# Antibody variants against a BolA family regulator

The target is a BolA family transcriptional regulator from Alphaproteobacteria, possibly a single domain of it. Its site is a mostly helical surface, bordered by loop residues and a short stretch of strand.

Target sequence: MSVSQTITDKLAVRFEPSLLEVIDESGRHAHHKPHPGSAGWREGGETHFRIRIATRHFDGLSRLAQHRLVMETLDDEIRAGVHALAIEVVKP

Starting antibody Fv: VH: QVQLVQSGAEVKKPGASVKVSCKASGYIFTDHFLNWVRQAPGQGLEWMGEIFADDGLAYYDEKFQGRVTMTRDTSISTAYMELSRLRSDDTAVYYCARARNFKERGYYYWGQGTTVTVSS VL: DIQMTQSPSFLSASVGDRVTITCRASQSVENYLAWYQQKPEKAPKRLIYKASSLSSGVPSRFSGSGSGTEFTLTISSLQPEDFATYYCQQLLSDPFTFGQGTKLEIK

Predicted starting complex, target first:
């Protein structure tokens, strides 16, 4: 199961979004991967994502509260090697 | 191993600015929020704001009314809090702090604190 | 802003006593509540996260309970090293406000 699919599934379950796009930006900005055994190496190279999300579960929440909920939902993926998450909240 | 080491004490006059640094080590700096909390002498803890180190997005308590700016330099794993137009009631110890992870809210790691004294 | 009110503000107790400190939120914070201990001239130490979960390295005599608007921190058998000021903090909605503190003195 790809990291991208895992993120997509978790966000879909948690937020029941009306719009969800999970964009793997790792390959767009890096034509070479760290070598195995080097710092920052990750199998598959899925470390940088942009997330566009619209959900009623954000109703009444500040931008910071929304940001923190997404990070809390994806805590396992961040601890396993996702280094950057750009989060774009879209109006429902 | 996680350490947050802050810059030294400052003495300032009213109207000046202060910039406190918080150098992080022992973790991936860009993966976490860093928070700033202050404590006036004999008073309680006051949340000032936080910054997400990866993108540099900062979120502030409105009571500082545009006087606070939080930034970071990822090349040296350092966060900064700048407070402008200082008043005597800004005299406090300023802490940087971090949660252990995103599921454990609340600040497990704390800097040693930076005393800022504002006096005429 | 969510107001956090602690009671009592000041407490004196003997070694071995059971001590309870309460924290009331002006609106529900669900379980997004932490408890801290702070000794003079030291940074706070987190005792409890998510209302009831014990932080690593914290003695089991400390426990937290509650949800929504009412929370308690309990010390089941007070020790001399528990002399400190205790703070609650809500972490649901920014600004992430603290209670005013409870100063605990050991007789």

All structures and outcomes described here are computed, and none comes from an experiment. Residues are numbered sequentially along each chain, without an antibody numbering scheme. Each variant is compared with the parent, meaning the best design up to that point.

## Heavy-chain lysine 103 to serine

Heavy-chain Lys103, in CDR-H3, rests against target Asp75 and forms a salt bridge with Asp76. With serine here, predicted affinity is about the same, and the parent stays. Serine hydrogen-bonds to target Asp75, including through the backbone, which may offset the loss of the salt bridge and of hydrogen bonds elsewhere.

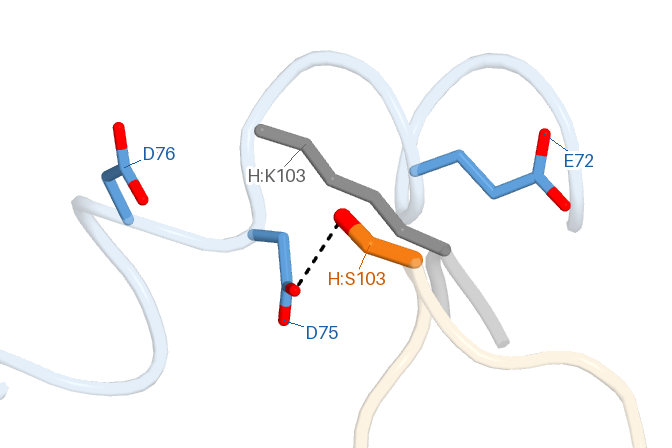
Heavy-chain lysine 103 (old side chain, gray) to serine (new, orange), with target Glu72, Asp75 and Asp76 (blue). Here and below, any dashes link polar atoms that lie close in one sampled model; the text goes by what most predictions agree on, which may be fewer bonds.

## Heavy-chain phenylalanine 102 to histidine

Heavy-chain Phe102 touches target Met71, Asp75 and Ile78, with a backbone hydrogen bond to Asp75. The histidine variant is a better predicted binder and becomes the parent. Histidine keeps all these contacts, and heavy-chain Phe33 now reaches target Met71. A more polar ring may better suit a spot where hydrophobic and acidic residues meet.

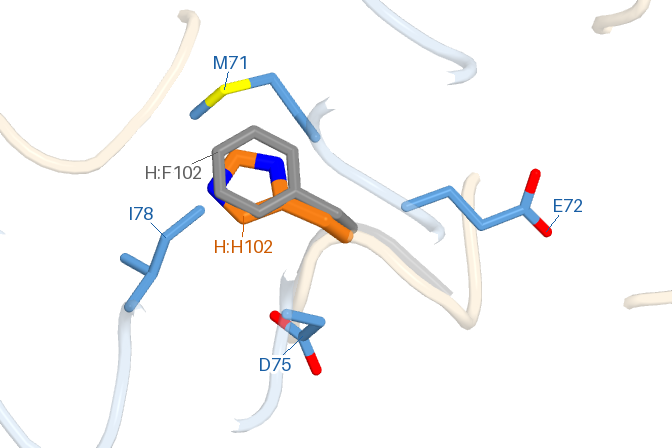
Heavy-chain phenylalanine 102 to histidine, with target Met71, Glu72, Asp75 and Ile78.

## Light-chain aspartate 94 to serine

In CDR-L3, light-chain Asp94 hydrogen-bonds to target Ser62 and touches Leu64. Serine is strongly disfavored by the calculation and is not kept. The complex cannot be modelled reliably, so its contacts are unknown. Serine may be too short for the hydrogen bond, or negative charge may matter near the target's arginines.

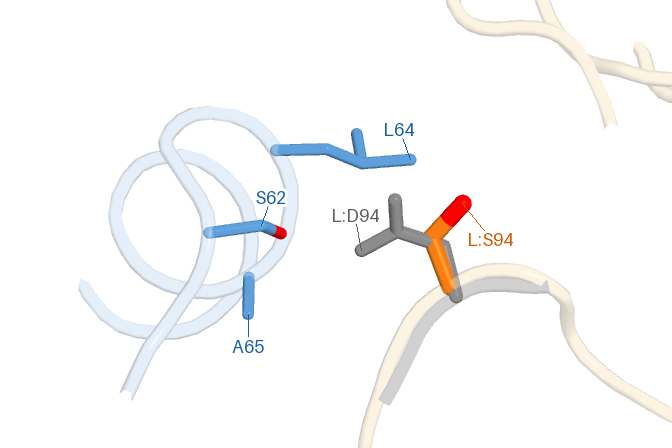
Light-chain aspartate 94 to serine, laid onto the parent's pose, with target Ser62, Leu64 and Ala65.

## Heavy-chain lysine 103 to leucine

Heavy-chain Lys103 still contacts target Asp75 and Asp76, and now lies near the like-charged Arg79. Leucine is expected to reduce affinity greatly, so lysine remains. No dependable binding geometry emerges. Since serine is tolerated, the likely problem is a hydrophobic side chain beside acidic residues, more than the missing salt bridge.

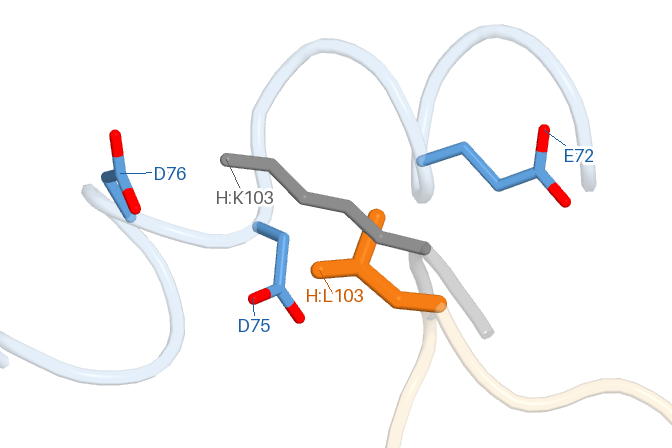
Heavy-chain lysine 103 to leucine, with target Glu72, Asp75 and Asp76.

## Heavy-chain phenylalanine 33 to valine

Heavy-chain Phe33, in CDR-H1, lies across target Leu64, His67, Arg68 and Met71. The predicted effect of valine is strongly negative, and the parent stands. The antibody's placement becomes uncertain. A small branched side chain probably cannot span successive helical turns as the ring does.

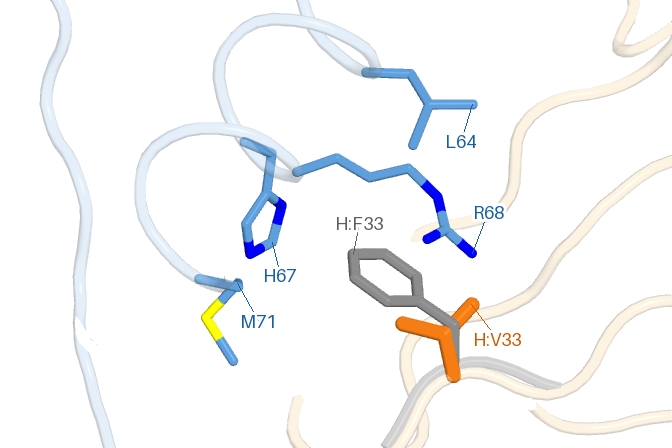
Heavy-chain phenylalanine 33 to valine, laid onto the parent's pose, with target Leu64, His67, Arg68 and Met71.

## Heavy-chain aspartate 31 to asparagine, phenylalanine 52 to histidine and histidine 102 to asparagine

Heavy-chain Asp31 touches target Ile78 and hydrogen-bonds to His83. Heavy-chain Phe52 covers target His67 and Met71, while heavy-chain His102 meets target Met71, Asp75 and Ile78. The triple variant is a much poorer predicted binder and is set aside. It yields no trustworthy structure. Disturbed packing around target Met71 is a plausible cause, but no single mutation can be blamed.

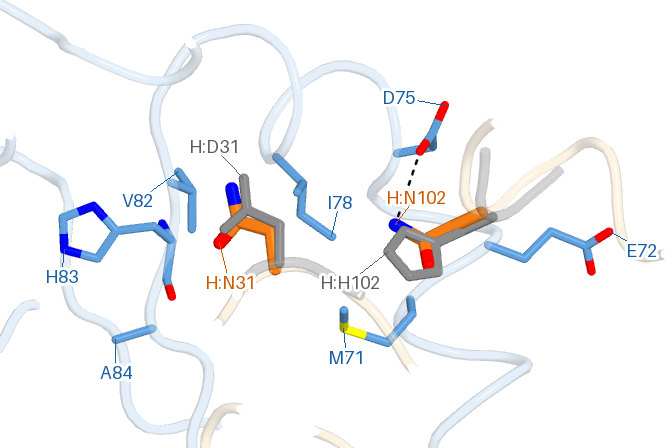
Heavy-chain histidine 102 to asparagine and aspartate 31 to asparagine, with target Met71, Glu72, Asp75, Ile78, Val82, His83 and Ala84.

## Heavy-chain phenylalanine 33 to serine

This mutation puts a small polar group where heavy-chain Phe33 meets target Leu64, His67, Arg68 and Met71. Predicted affinity is far lower, and phenylalanine is retained. The binding mode is unresolved, but serine presumably leaves much of this hydrophobic patch uncovered.

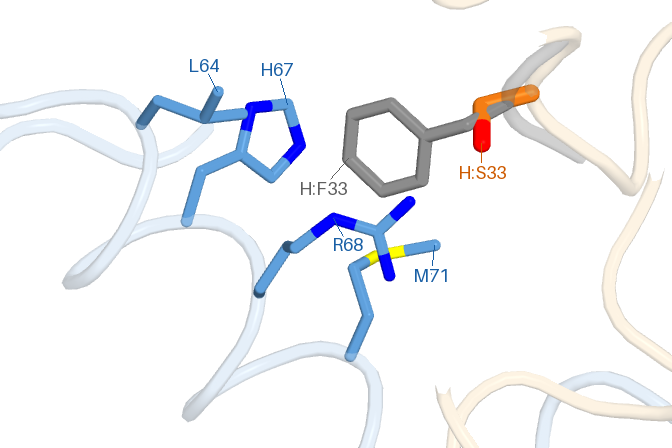
Heavy-chain phenylalanine 33 to serine, laid onto the parent's pose, with target Leu64, His67, Arg68 and Met71.

## Heavy-chain aspartate 31 to leucine

Heavy-chain Asp31, in CDR-H1, sits against target Ile78 and shares a hydrogen bond with His83. Leucine is favored by the calculation and is carried forward. It trades these interactions for packing against target Met71, His83, Ala84 and Leu85. A nonpolar side chain seems to suit this largely hydrophobic junction of helix and strand. Elsewhere, heavy-chain Asp55 gains a hydrogen bond to target His67, and light-chain Tyr32 loses contact with target Glu72.

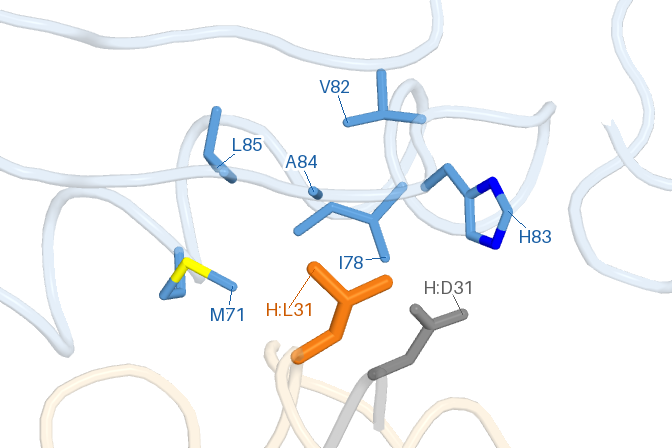
Heavy-chain aspartate 31 to leucine, with target Met71, Ile78, Val82, His83, Ala84 and Leu85.

## Heavy-chain phenylalanine 33 to isoleucine

In the new parent, heavy-chain Phe33 still spans target Leu64, His67, Arg68 and Met71. Isoleucine gives a far poorer predicted binder and is dropped. The antibody again cannot be placed with confidence. Taken with valine and serine, this suggests that hydrophobicity alone is insufficient and that the ring's size or flatness matters.

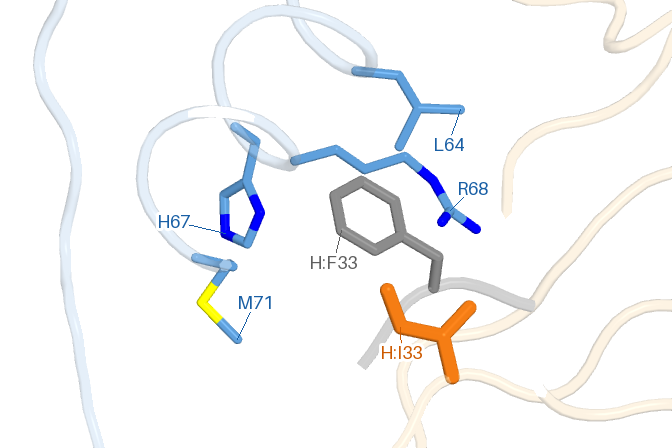
Heavy-chain phenylalanine 33 to isoleucine, with target Leu64, His67, Arg68 and Met71.

## Heavy-chain phenylalanine 52 to glycine

From CDR-H2, heavy-chain Phe52 presses against target His67 and Met71. The calculation strongly disfavors glycine, leaving the parent unchanged. There is no reliable model of the new interface. Removing the ring probably opens a gap, and glycine may also loosen the loop.

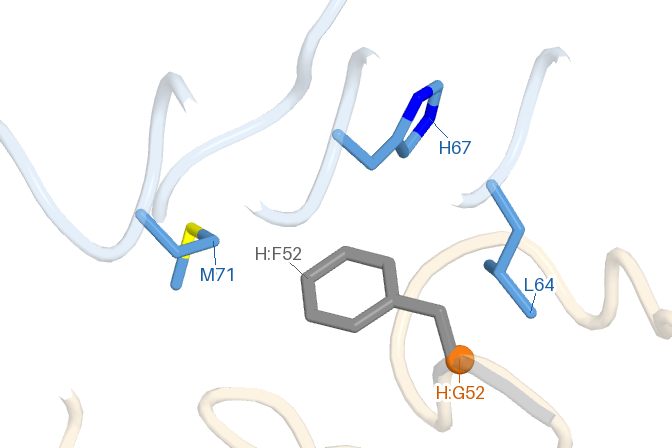
Heavy-chain phenylalanine 52 to glycine, laid onto the parent's pose, with target Leu64, His67 and Met71.

## Heavy-chain aspartate 55 to glutamate

Heavy-chain Asp55, also in CDR-H2, hydrogen-bonds to target His67. Glutamate is expected to enhance affinity, and this variant becomes the parent. The hydrogen bond persists, while heavy-chain Phe33 loses contact with target Met71. The longer side chain may reach its partner more comfortably, though the contacts themselves do not explain the gain.

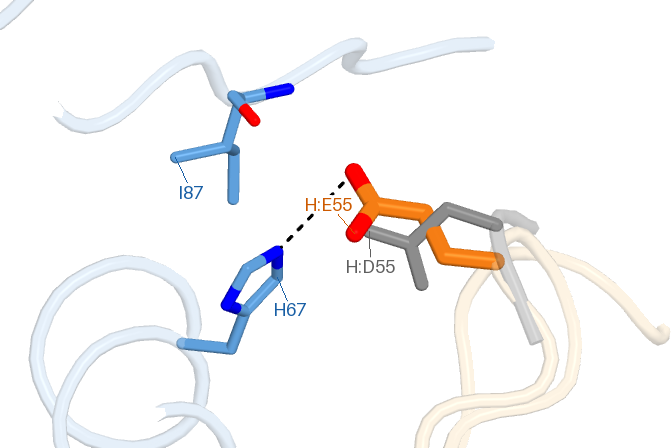
Heavy-chain aspartate 55 to glutamate, with target His67 and Ile87.

## Heavy-chain arginine 105 to asparagine

Heavy-chain Arg105, in CDR-H3, lies against target Arg68 and forms a salt bridge with Glu72. With asparagine, predicted affinity is much lower, so arginine stays. The modelled complex is too uncertain to interpret. Short, neutral asparagine cannot form the salt bridge, which is the likely cost.

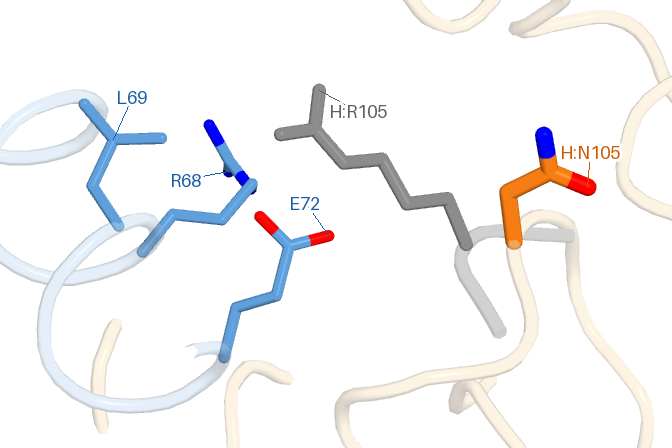
Heavy-chain arginine 105 to asparagine, laid onto the parent's pose, with target Arg68, Leu69 and Glu72.

## Heavy-chain histidine 102 to valine

Heavy-chain His102 now touches target Met71 and Asp75, keeping its backbone hydrogen bond to the latter. Valine has a large negative predicted effect and is not adopted. It retains that bond and the Met71 contact, but leans on target Glu72 instead of Asp75. Heavy-chain Asn101 loses target Asp75, heavy-chain Lys103 loses its salt bridge, and the charge of heavy-chain Arg105 comes close to target Arg68. A branched residue in place of a ring may therefore unsettle much of CDR-H3.

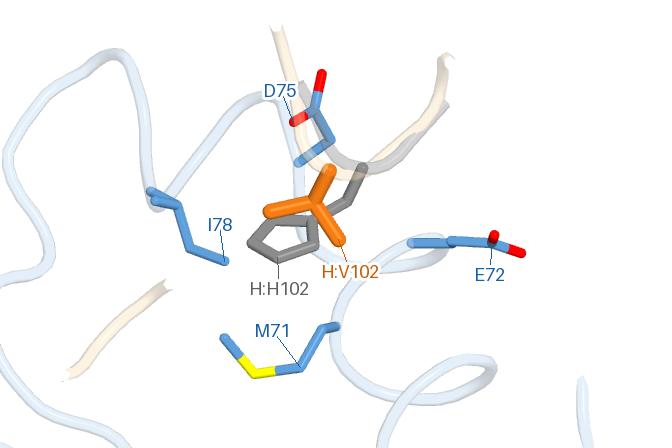
Heavy-chain histidine 102 to valine, with target Met71, Glu72, Asp75 and Ile78.

## Heavy-chain glutamate 55 to methionine and alanine 58 to threonine, with light-chain aspartate 94 to glutamate

Heavy-chain Glu55 hydrogen-bonds to target His67. Heavy-chain Ala58 only grazes target Leu64, and light-chain Asp94 now has little contact with target Ser62. Together the mutations have a positive predicted effect, and all are carried forward.

Light-chain Glu94 hydrogen-bonds to target Ser62 and forms a salt bridge with Arg68. Heavy-chain Met55 rests against target His67, heavy-chain Thr58 remains peripheral, and heavy-chain Phe33 regains target Met71. The new salt bridge and packing may both help, but their contributions cannot be separated.

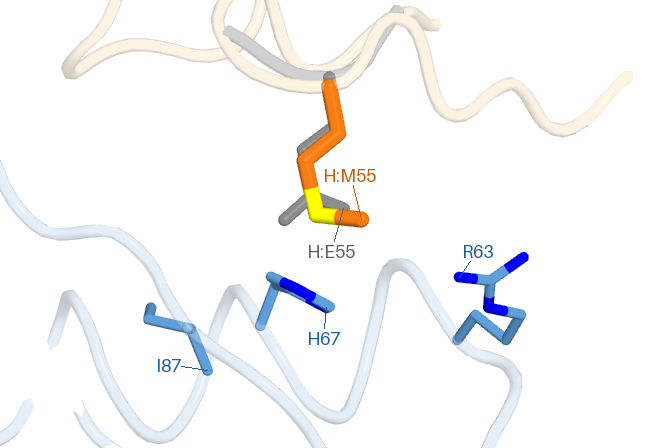
Heavy-chain glutamate 55 to methionine, with target Arg63, His67 and Ile87.

## Heavy-chain leucine 57 to tryptophan and tyrosine 59 to phenylalanine, with light-chain phenylalanine 96 to aspartate

Heavy-chain Leu57 contacts target Arg63, Leu64 and His67. Heavy-chain Tyr59 meets target Ser62, and light-chain Phe96 lies against target Arg68. The combination is expected to reduce affinity, and the parent is kept.

The tryptophan touches the same residues as leucine, the new phenylalanine only brushes target Leu64, and the aspartate finds no consistent partner. Heavy-chain His102 gains contacts, but heavy-chain Leu31 loses target Met71 and Ala84, and heavy-chain Phe33 loses target His67. The lost packing may explain the result, though no mutation is tested alone.

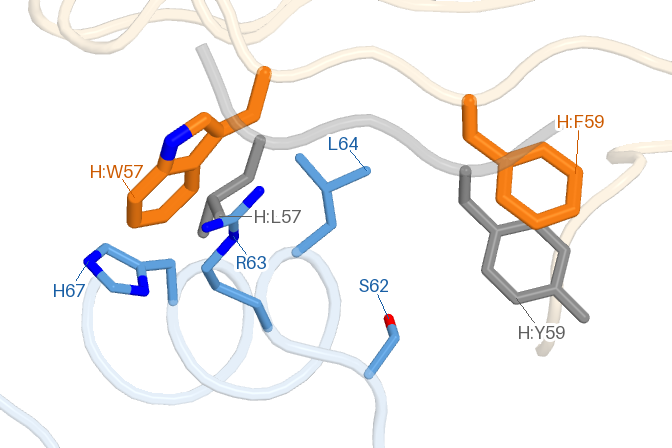
Heavy-chain leucine 57 to tryptophan and tyrosine 59 to phenylalanine, with target Ser62, Arg63, Leu64 and His67.

## The mutations carried forward

The best design overall carries heavy-chain Leu31, Met55, Thr58 and His102, with light-chain Glu94. It is a far better predicted binder than the starting antibody, and its interface is modelled with confidence.

Final sequence: VH: QVQLVQSGAEVKKPGASVKVSCKASGYIFTLHFLNWVRQAPGQGLEWMGEIFADMGLTYYDEKFQGRVTMTRDTSISTAYMELSRLRSDDTAVYYCARARNHKERGYYYWGQGTTVTVSS VL: DIQMTQSPSFLSASVGDRVTITCRASQSVENYLAWYQQKPEKAPKRLIYKASSLSSGVPSRFSGSGSGTEFTLTISSLQPEDFATYYCQQLLSEPFTFGQGTKLEIK

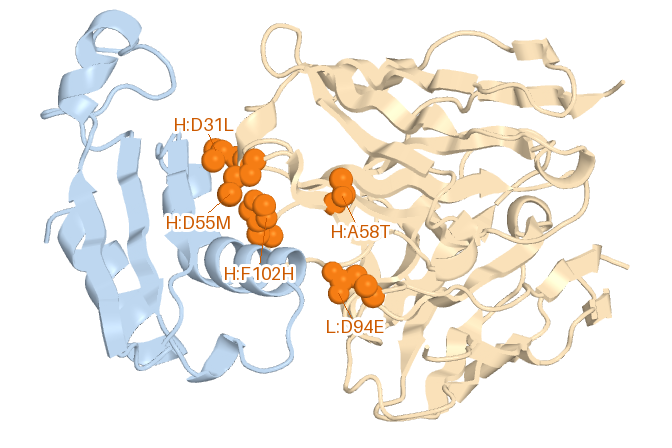
The final complex, with the target in pale blue, the antibody in pale orange and side chains that differ from the start as orange spheres.

## What this target wants from a binder

The predictions favor aromatic rings at heavy-chain positions 33 and 52, covering the target helix around His67 and Met71, with leucine at heavy-chain 31 extending that cover toward the strand. At heavy-chain 102 they favor a ring, histidine above phenylalanine. At heavy-chain 55, glutamate ranks above aspartate, and methionine is part of the best combination.

Around this core, the favored design matches the target's charges. Heavy-chain Arg105 pairs with target Glu72, lysine or serine at heavy-chain 103 faces the target's aspartates, and an acidic residue at light-chain 94 sits by target Ser62 and Arg68.

The calculations argue against replacing the central rings with smaller nonaromatic residues, putting a hydrophobic side chain at heavy-chain 103, or exchanging the charges at heavy-chain 105 and light-chain 94 for short neutral groups.